Researcher: What is the target, and where does the binder sit?

Modeller: The target is YhcF from Bacillota, a DNA-binding transcriptional regulator of the GntR family; the sequence may be one domain of it. The site is mostly helical, with one loop at its edge. The binder is a nanobody, and both chains are numbered sequentially, not by an antibody scheme.

Researcher: These are the starting sequences.
Target: MLTFQDLQLNNKMPVYMQIALYVKRRILLRWAVSGDKLPSRRDIAMQLNINPNTVQKAFKLMEDEGYVRTSSTTGSMIYLDDEIYGRIESELTKEMVAAFIAEAKEANLSFKKTVELITELWE
Starting nanobody, the first template: QVQLQESGGGLVQPGGSLRLSCAASGRISSYAWMSWFRQAPGKEREFVATANWGDGRTFYADSVQGRFTVSRDNAKNTVYLQMNSLKPEDTAVYYCAIYYSLYYPGGPEYWGQGTQVTVSS

Backbone model:
């Protein structure tokens, strides 16, 4: 079962979006796999000290994006296939690299120098 | 560097509408988020709405869902916030911001200077 103990909320994005992003990160890292159960909406709200309606909105978002499914008898769980995983991977890794590139450009690194540094430091 | 300039704030009666604009200078990554925040007197700055620059996905704070609409015009390098059914509780300085990821707390963040919105009878 997934835990939310390590999630530290910030005020830069809606809490429901941060919950969804946390779940996607655990999927990316293979710390959550298809069939893994999520805690109840009530348990997550208590863990994070937030309104249960916010957790409901997060579950709706994750269900709409396709990697969480809910049954009245079994609760909510992670649902993945190769296509869903690939979409999550692409979204998160490209966002990370785009942020890095923007920072490198702010530091006046050229493309050539940036590739040289990546090659040197990637061990 | 990216510079942000907000416009469109003002005084409006409860139930009224305003449209805020945030014009950006320079190129914006398709992975960046263009966001609106607000800060009322004596309160912490709070998230209002965001749009992904590349794919147009939008997200809203619960307090504004259904009343506010964020949109973007990539050709004009501009994001908009359409505010309808305004309430006195919406009175705040509204800030435009660009940031790249909450997933990794790296990358640059850019902030405008803010525009005042006052909802009063």
What lines the site?

Modeller: On the target, Leu21, Leu92, Met96, Ala98, Ala99 and Ala102 offer greasy helical surface. Lys12, Lys24, Lys57 and Lys94 bring positive charge, while Glu91, Glu95, Glu103 and Glu106 bring negative charge. Lys12, Met13 and Pro14 lie in the loop. Nobody has made or tested any of these binders: structures and binding effects alike are computed.

Researcher: How does Y103I look for binding?

Modeller: Binder Tyr103, in CDR3, lies against target Leu21, Arg25, Leu28 and Leu92 and H-bonds to Arg25. The prediction is unremarkable, with binding about unchanged, so the template stays. Ile103 keeps only Leu21. The lost contacts don't explain why the mutant holds level.

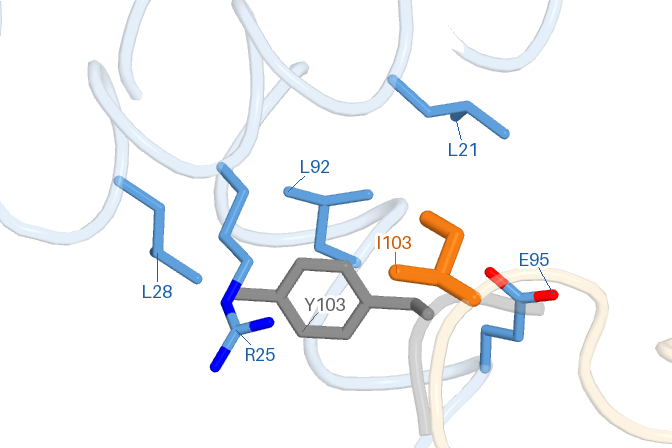
Y103I, with the old side chain gray, the new one orange and target residues including Leu21, Arg25 and Leu92 blue. Only one of the repeated predictions is pictured each time, with dashes for its possible hydrogen bonds; a bond that most other predictions lack is treated as absent in the text.

Researcher: Could you possibly give me your verdict on Y100E + S101V: a help, a hindrance, or neither for binding the target?

Modeller: Both residues are in CDR3. Tyr100 covers target Ala99 and Ala102; Ser101 only grazes Glu95. A hindrance, by prediction, so the template stays. Glu100 keeps Ala102 alone, while Val101 reaches Ala99. A charged side chain probably suits this alanine surface poorly, but the pair doesn't show which substitution does the harm.

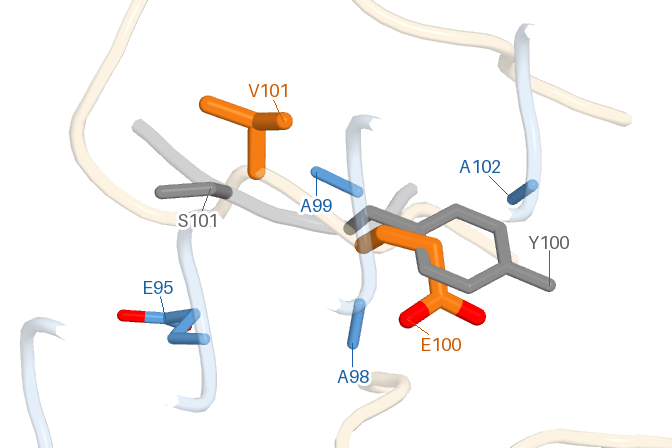
Y100E and S101V beside target Glu95, Ala98, Ala99 and Ala102.

Researcher: Sort A32S + Y99L into one of three bins: stronger binder, weaker binder, or no change.

Modeller: Ala32, in CDR1, has no lasting target contact. Tyr99, in CDR3, H-bonds through its side chain to the backbone of target Lys12. Stronger binder, by prediction: Ser32 and Leu99 both enter the template. Neither new side chain holds a steady contact. Elsewhere, Tyr104 gains a side-chain H-bond to the backbone of Leu92, and Tyr100 leaves Ala99. The contacts don't clearly explain the gain, or divide it between the two.

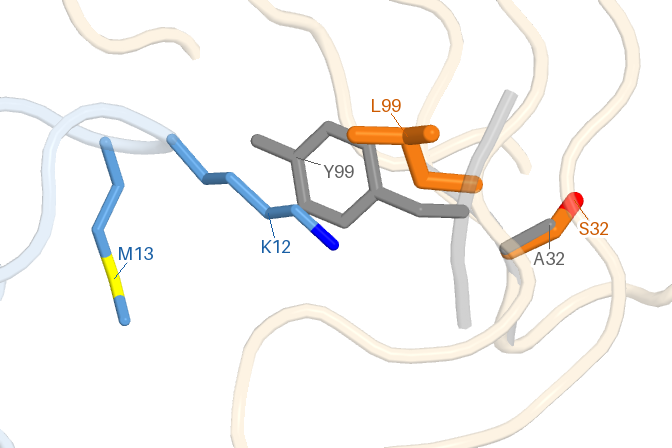
A32S and Y99L near target Lys12 and Met13.

Researcher: Tell me whether Y104Q affects how the binder binds the target.

Modeller: Tyr104, in CDR3, rests on target Leu92 and Met96 and H-bonds to Leu92's backbone. It seems to: predicted binding weakens greatly, and the template stays. Gln104 can't be placed reliably. It is polar and lacks an aromatic ring, which probably suits this greasy patch less well.

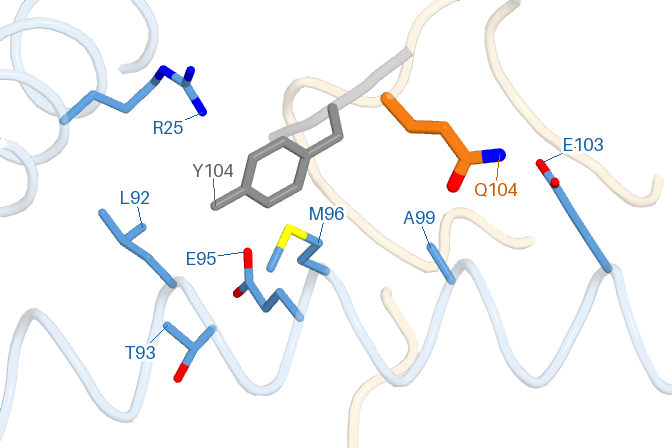
Y104Q near target Leu92, Met96 and Ala99.

Researcher: How does Y103F look for binding?

Modeller: In the current template, Tyr103 touches target Leu21, Glu91, Leu92 and Glu95. Its side chain H-bonds to Glu91, and its backbone to Arg25 and Glu95. Poor: predicted binding deteriorates, and the template stays. Phe103 keeps Leu21, Glu95 and the backbone bond to Glu95. Losing the hydroxyl, and with it the Glu91 bond, is a likely reason.

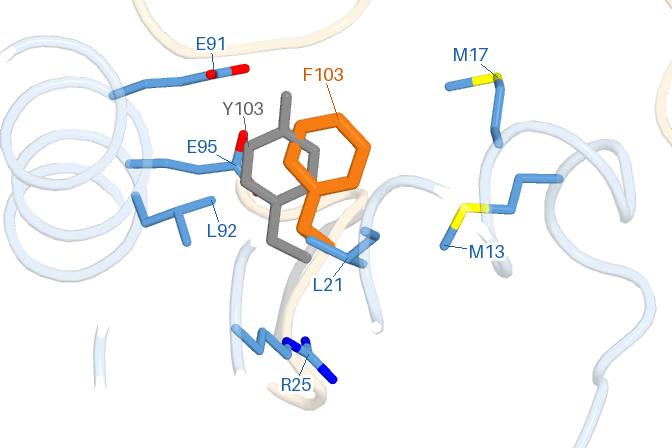
Y103F near target Leu21, Arg25, Glu91, Leu92 and Glu95.

Researcher: Could you possibly give me your verdict on Y100F + Y104D: a help, a hindrance, or neither?

Modeller: Tyr100 lies on target Ala102; Tyr104 covers Leu92 and Met96 and H-bonds to Leu92's backbone. A hindrance, and a large one by prediction; the template stays. Phe100 touches both Ala99 and Ala102, but Asp104 has no steady contact. A negative charge probably sits badly by Leu92 and Met96, though the two substitutions aren't separated.

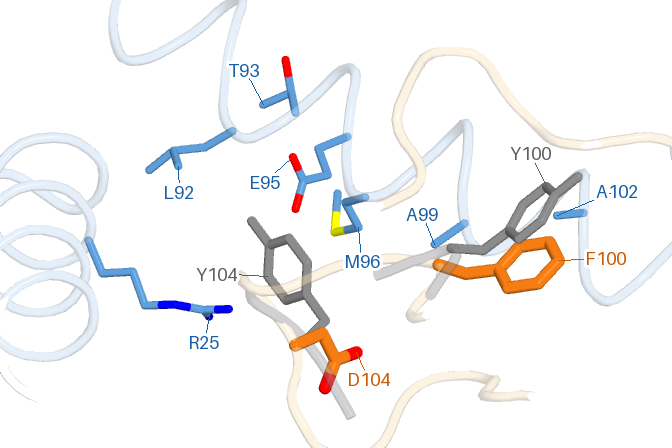
Y100F and Y104D near target Leu92, Met96, Ala99 and Ala102.

Researcher: Sort E109Y: stronger binder, weaker binder, or no change.

Modeller: Glu109, late in CDR3, forms a salt bridge with target Lys12. Much weaker binder, by prediction, so the template stays. Tyr109 instead meets Ala102 and Glu103, with an H-bond to Glu103, while Trp33 loses Met17 and Tyr31 loses Ala98. The new contacts probably don't make up for the lost charge pairing.

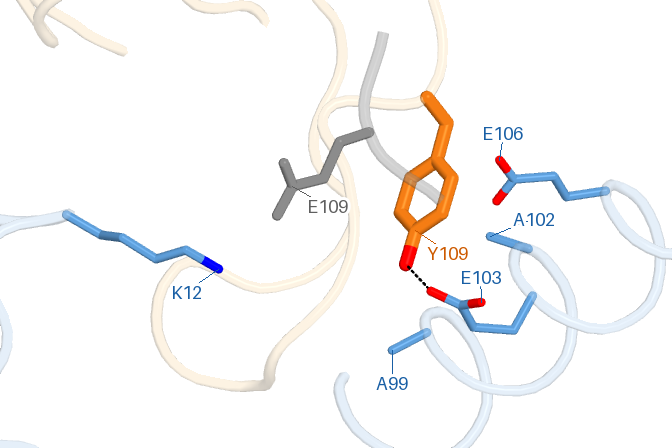
E109Y near target Lys12, Ala102 and Glu103.

Researcher: Tell me whether S29R + Y31D affects how the binder binds the target.

Modeller: Both are in CDR1. Ser29 lies at the fringe of target Ala98, and Tyr31 covers Lys94 and Ala98. It seems to: binding is predicted to weaken greatly, and the template stays. Neither new side chain has a dependable position. Loss of Tyr31's aromatic surface may matter, but the pair can't prove it.

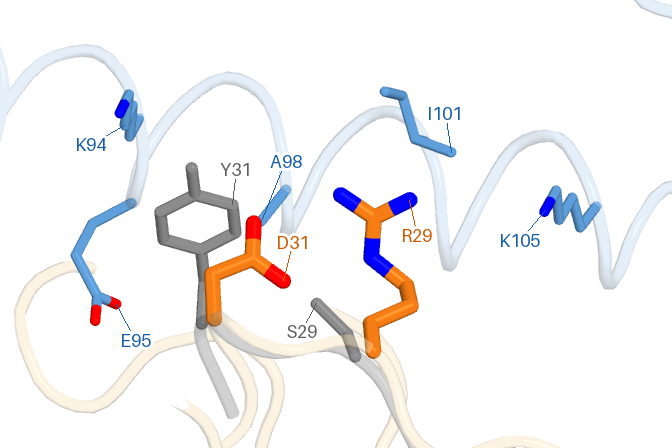
S29R and Y31D near target Lys94, Glu95 and Ala98.

Researcher: How does Y110N look for binding?

Modeller: Tyr110, at the end of CDR3, H-bonds to target Glu106. Poor: predicted binding deteriorates sharply, and the template stays. Asn110 hardly reaches Glu106, and Gly107's backbone loses its H-bond to Glu103. The shorter side chain is probably too small to span the gap.

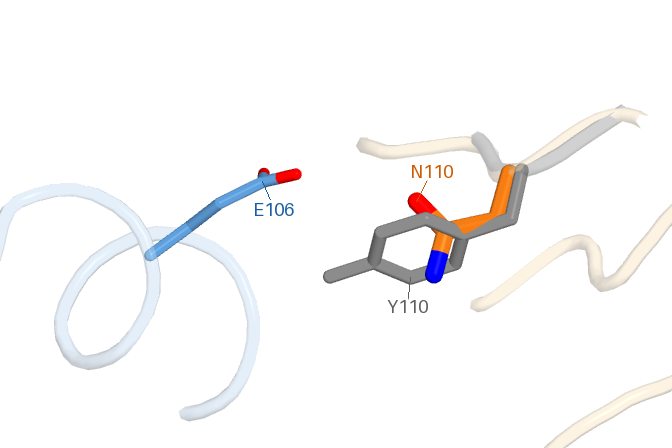
Y110N beside target Glu106.

Researcher: Could you possibly give me your verdict on W33Y + F59Y: a help, a hindrance, or neither?

Modeller: Trp33, in CDR1, covers target Met17 and H-bonds to Glu95. Phe59, in CDR2, touches Pro14, Tyr16, Met17 and Leu61. A large hindrance, by prediction; the template stays. Tyr33 keeps the Glu95 bond but loses Met17, and Tyr59 loses Pro14 and Tyr16. Reduced greasy contact is a plausible reason, with the blame unassigned.

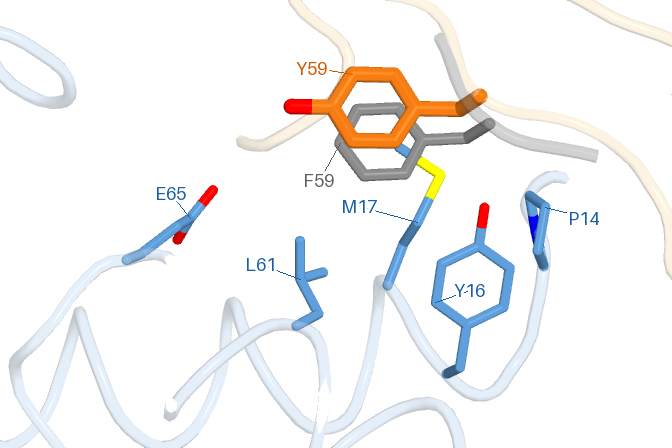
F59Y near target Pro14, Tyr16, Met17 and Leu61.

Researcher: Sort Y103H: stronger binder, weaker binder, or no change.

Modeller: Tyr103 still makes its wide set of contacts, including the side-chain H-bond to target Glu91. Weaker binder, by prediction, and the template stays. His103 retains only Leu21, and neighbouring Ser101 and Leu102 lose their H-bonds to Glu95. As with Phe103, the missing Glu91 bond may be part of the cost.

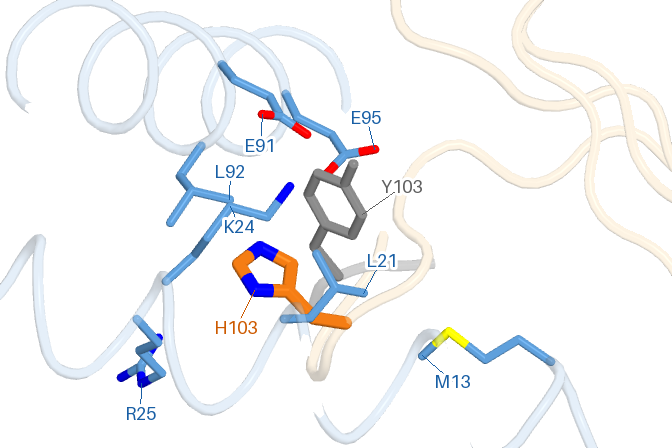
Y103H near target Leu21, Arg25, Glu91, Leu92 and Glu95.

Researcher: Tell me whether Y104F + G107D affects how the binder binds the target.

Modeller: Tyr104 makes its usual contacts with target Leu92 and Met96. Gly107, also in CDR3, H-bonds through its backbone to Glu103. It seems to: predicted binding weakens greatly, so the template stays. Neither new residue settles into a trustworthy position. Asp107 would put like charge near Glu103, a possible reason, but Phe104's share is unknown.

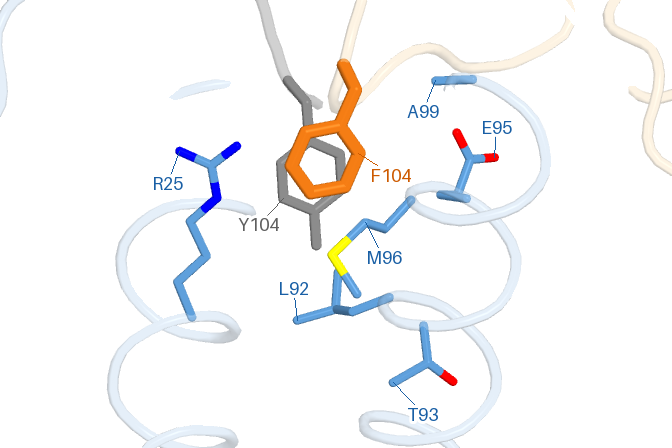
Y104F near target Leu92, Met96 and Ala99.

Researcher: How does Y31F + Y100P look for binding?

Modeller: Tyr31 covers target Lys94 and Ala98; Tyr100 lies on Ala102. Poor: predicted binding deteriorates sharply, and the template stays. Phe31 keeps Lys94 only, Pro100 keeps Ala102, and Trp33 loses Met17. Proline's lack of an aromatic ring may contribute, but the substitutions came together.

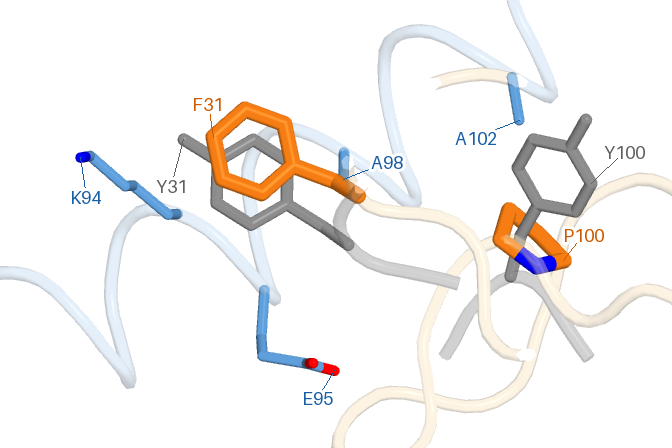
Y31F and Y100P near target Lys94, Ala98 and Ala102.

Researcher: Could you possibly give me your verdict on F59L: a help, a hindrance, or neither?

Modeller: Phe59 touches target Pro14, Tyr16, Met17 and Leu61. A large hindrance, by prediction; the template stays. Leu59 loses Leu61, and Trp33 loses Met17. Leucine is greasy too, but smaller and not aromatic, so it probably fills this spot less well.

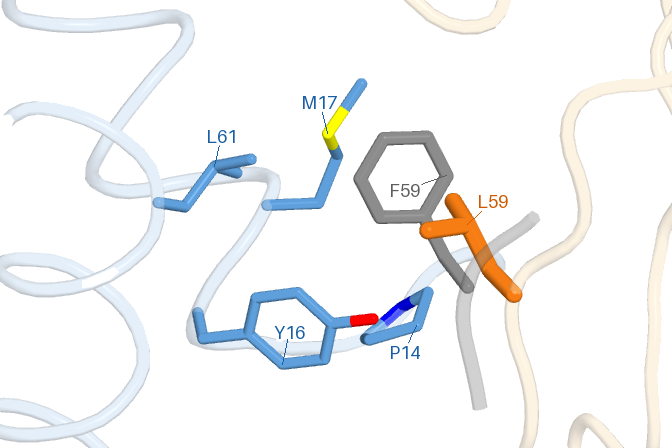
F59L near target Pro14, Tyr16, Met17 and Leu61.

Researcher: Sort G106I: stronger binder, weaker binder, or no change.

Modeller: Gly106, in CDR3, makes only slight contact with target Glu103. Stronger binder, by prediction, so Ile106 joins Ser32 and Leu99 in the template. Ile106 reaches Met96 and Ala99, though Tyr103 loses Leu92. Added greasy surface against a greasy patch is the likely reason.

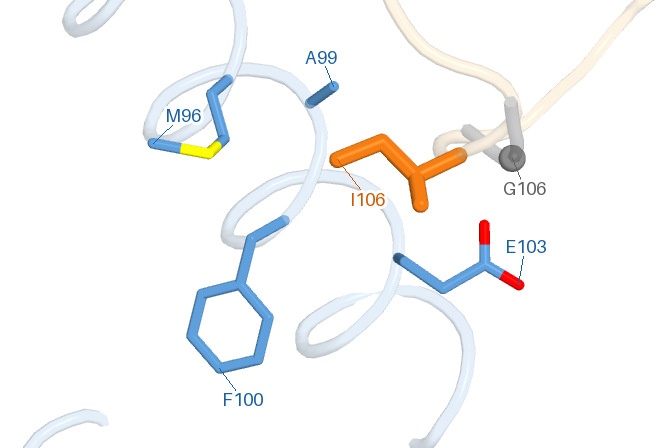
G106I near target Met96, Ala99 and Glu103.

Researcher: Tell me whether L99F + Y104F affects how the binder binds the target.

Modeller: Leu99 has no steady contact; Tyr104 covers target Leu92 and Met96 and H-bonds to Leu92's backbone. It seems to: predicted binding improves, and Phe99 and Phe104 enter the template. Phe99 now lies on Lys12. Phe104 gives up the H-bond but keeps Leu92 and Met96. Larger aromatic surface at 99 may help, but the gain belongs to the pair.

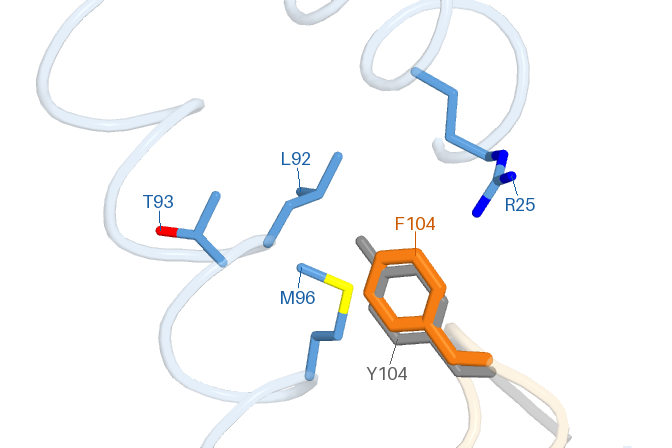
Y104F near target Arg25, Leu92 and Met96.

Researcher: How does F99R + F104N look for binding?

Modeller: Phe99 lies on target Lys12, and Phe104 on Leu92 and Met96. Poor: predicted binding deteriorates sharply, and the template stays. Arg99 and Asn104 make only marginal contact, with Lys12 and Arg25 respectively. Arginine's charge probably repels Lys12, and asparagine is polar where the surface is greasy; the shares are unknown.

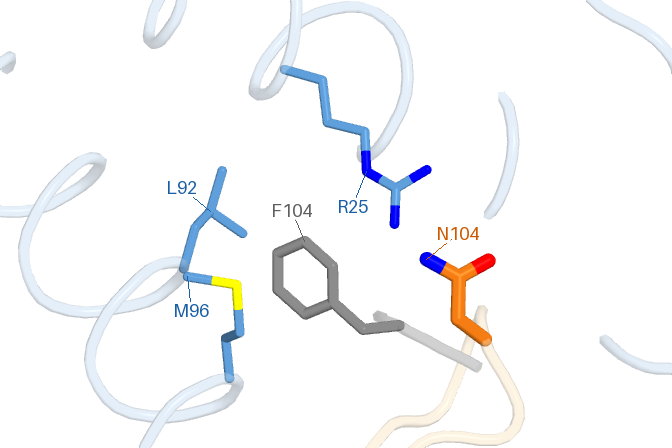
F104N near target Arg25, Leu92 and Met96.

Researcher: Could you possibly give me your verdict on R57H + L102R: a help, a hindrance, or neither?

Modeller: Arg57, in CDR2, pairs with target Glu91 despite nearby Lys24. Leu102, in CDR3, covers Met13 and H-bonds through its backbone to Glu95. A large hindrance, by prediction; the template stays. Neither new side chain is placed with confidence. Replacing greasy Leu102 with a charged residue may hurt, but histidine's part can't be separated.

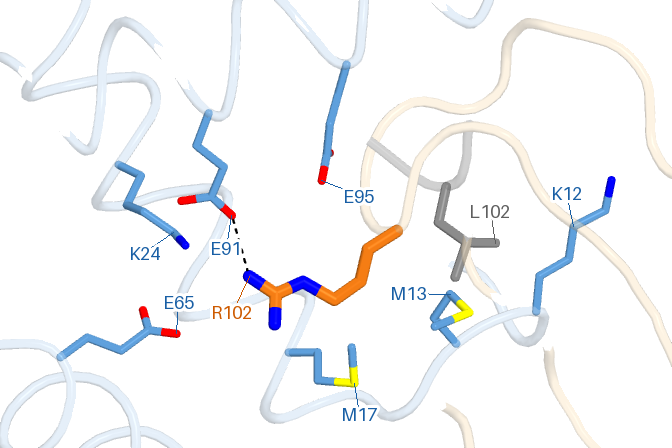
L102R near target Met13, Met17, Glu91 and Glu95.

Researcher: Which design is best overall?

Modeller: The template with Ser32, Phe99, Phe104 and Ile106, predicted to bind far better than the starting nanobody.
Final nanobody: QVQLQESGGGLVQPGGSLRLSCAASGRISSYSWMSWFRQAPGKEREFVATANWGDGRTFYADSVQGRFTVSRDNAKNTVYLQMNSLKPEDTAVYYCAIFYSLYFPIGPEYWGQGTQVTVSS

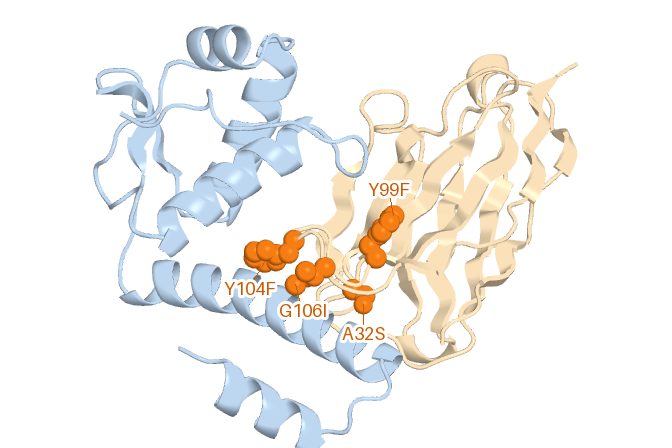
The whole final complex, target pale blue and binder pale orange, with the side chains that differ from the start as orange spheres.

Researcher: What does this target want from a binder?

Modeller: The predictions favor a CDR3 with greasy and aromatic side chains over the helices. At 104, keep an aromatic over Leu92 and Met96: Tyr and Phe both appear in good templates, while every mutant with Gln, Asp or Asn falls far behind. Isoleucine at 106 adds to that patch. At 99, Phe beside Lys12 is favored, though only as part of a pair; avoid Arg there, with the same doubt.

Tyr103 is best kept once it bonds to Glu91, since Phe and His each score as weaker; Ile was neutral only in the starting design. Keep Glu109 for Lys12 and Tyr110 for Glu106, as each single substitution is predicted to be costly. In CDR2, Phe59 should stay large and aromatic: Leu alone fares badly, and Tyr does so alongside W33Y.

Tyr31, Trp33, Arg57, Tyr100, Leu102 and Gly107 also look worth keeping, but more tentatively, because they changed only in combinations. Broadly, avoid polar or charged side chains against the greasy helix surface, and keep charges where they meet their opposites.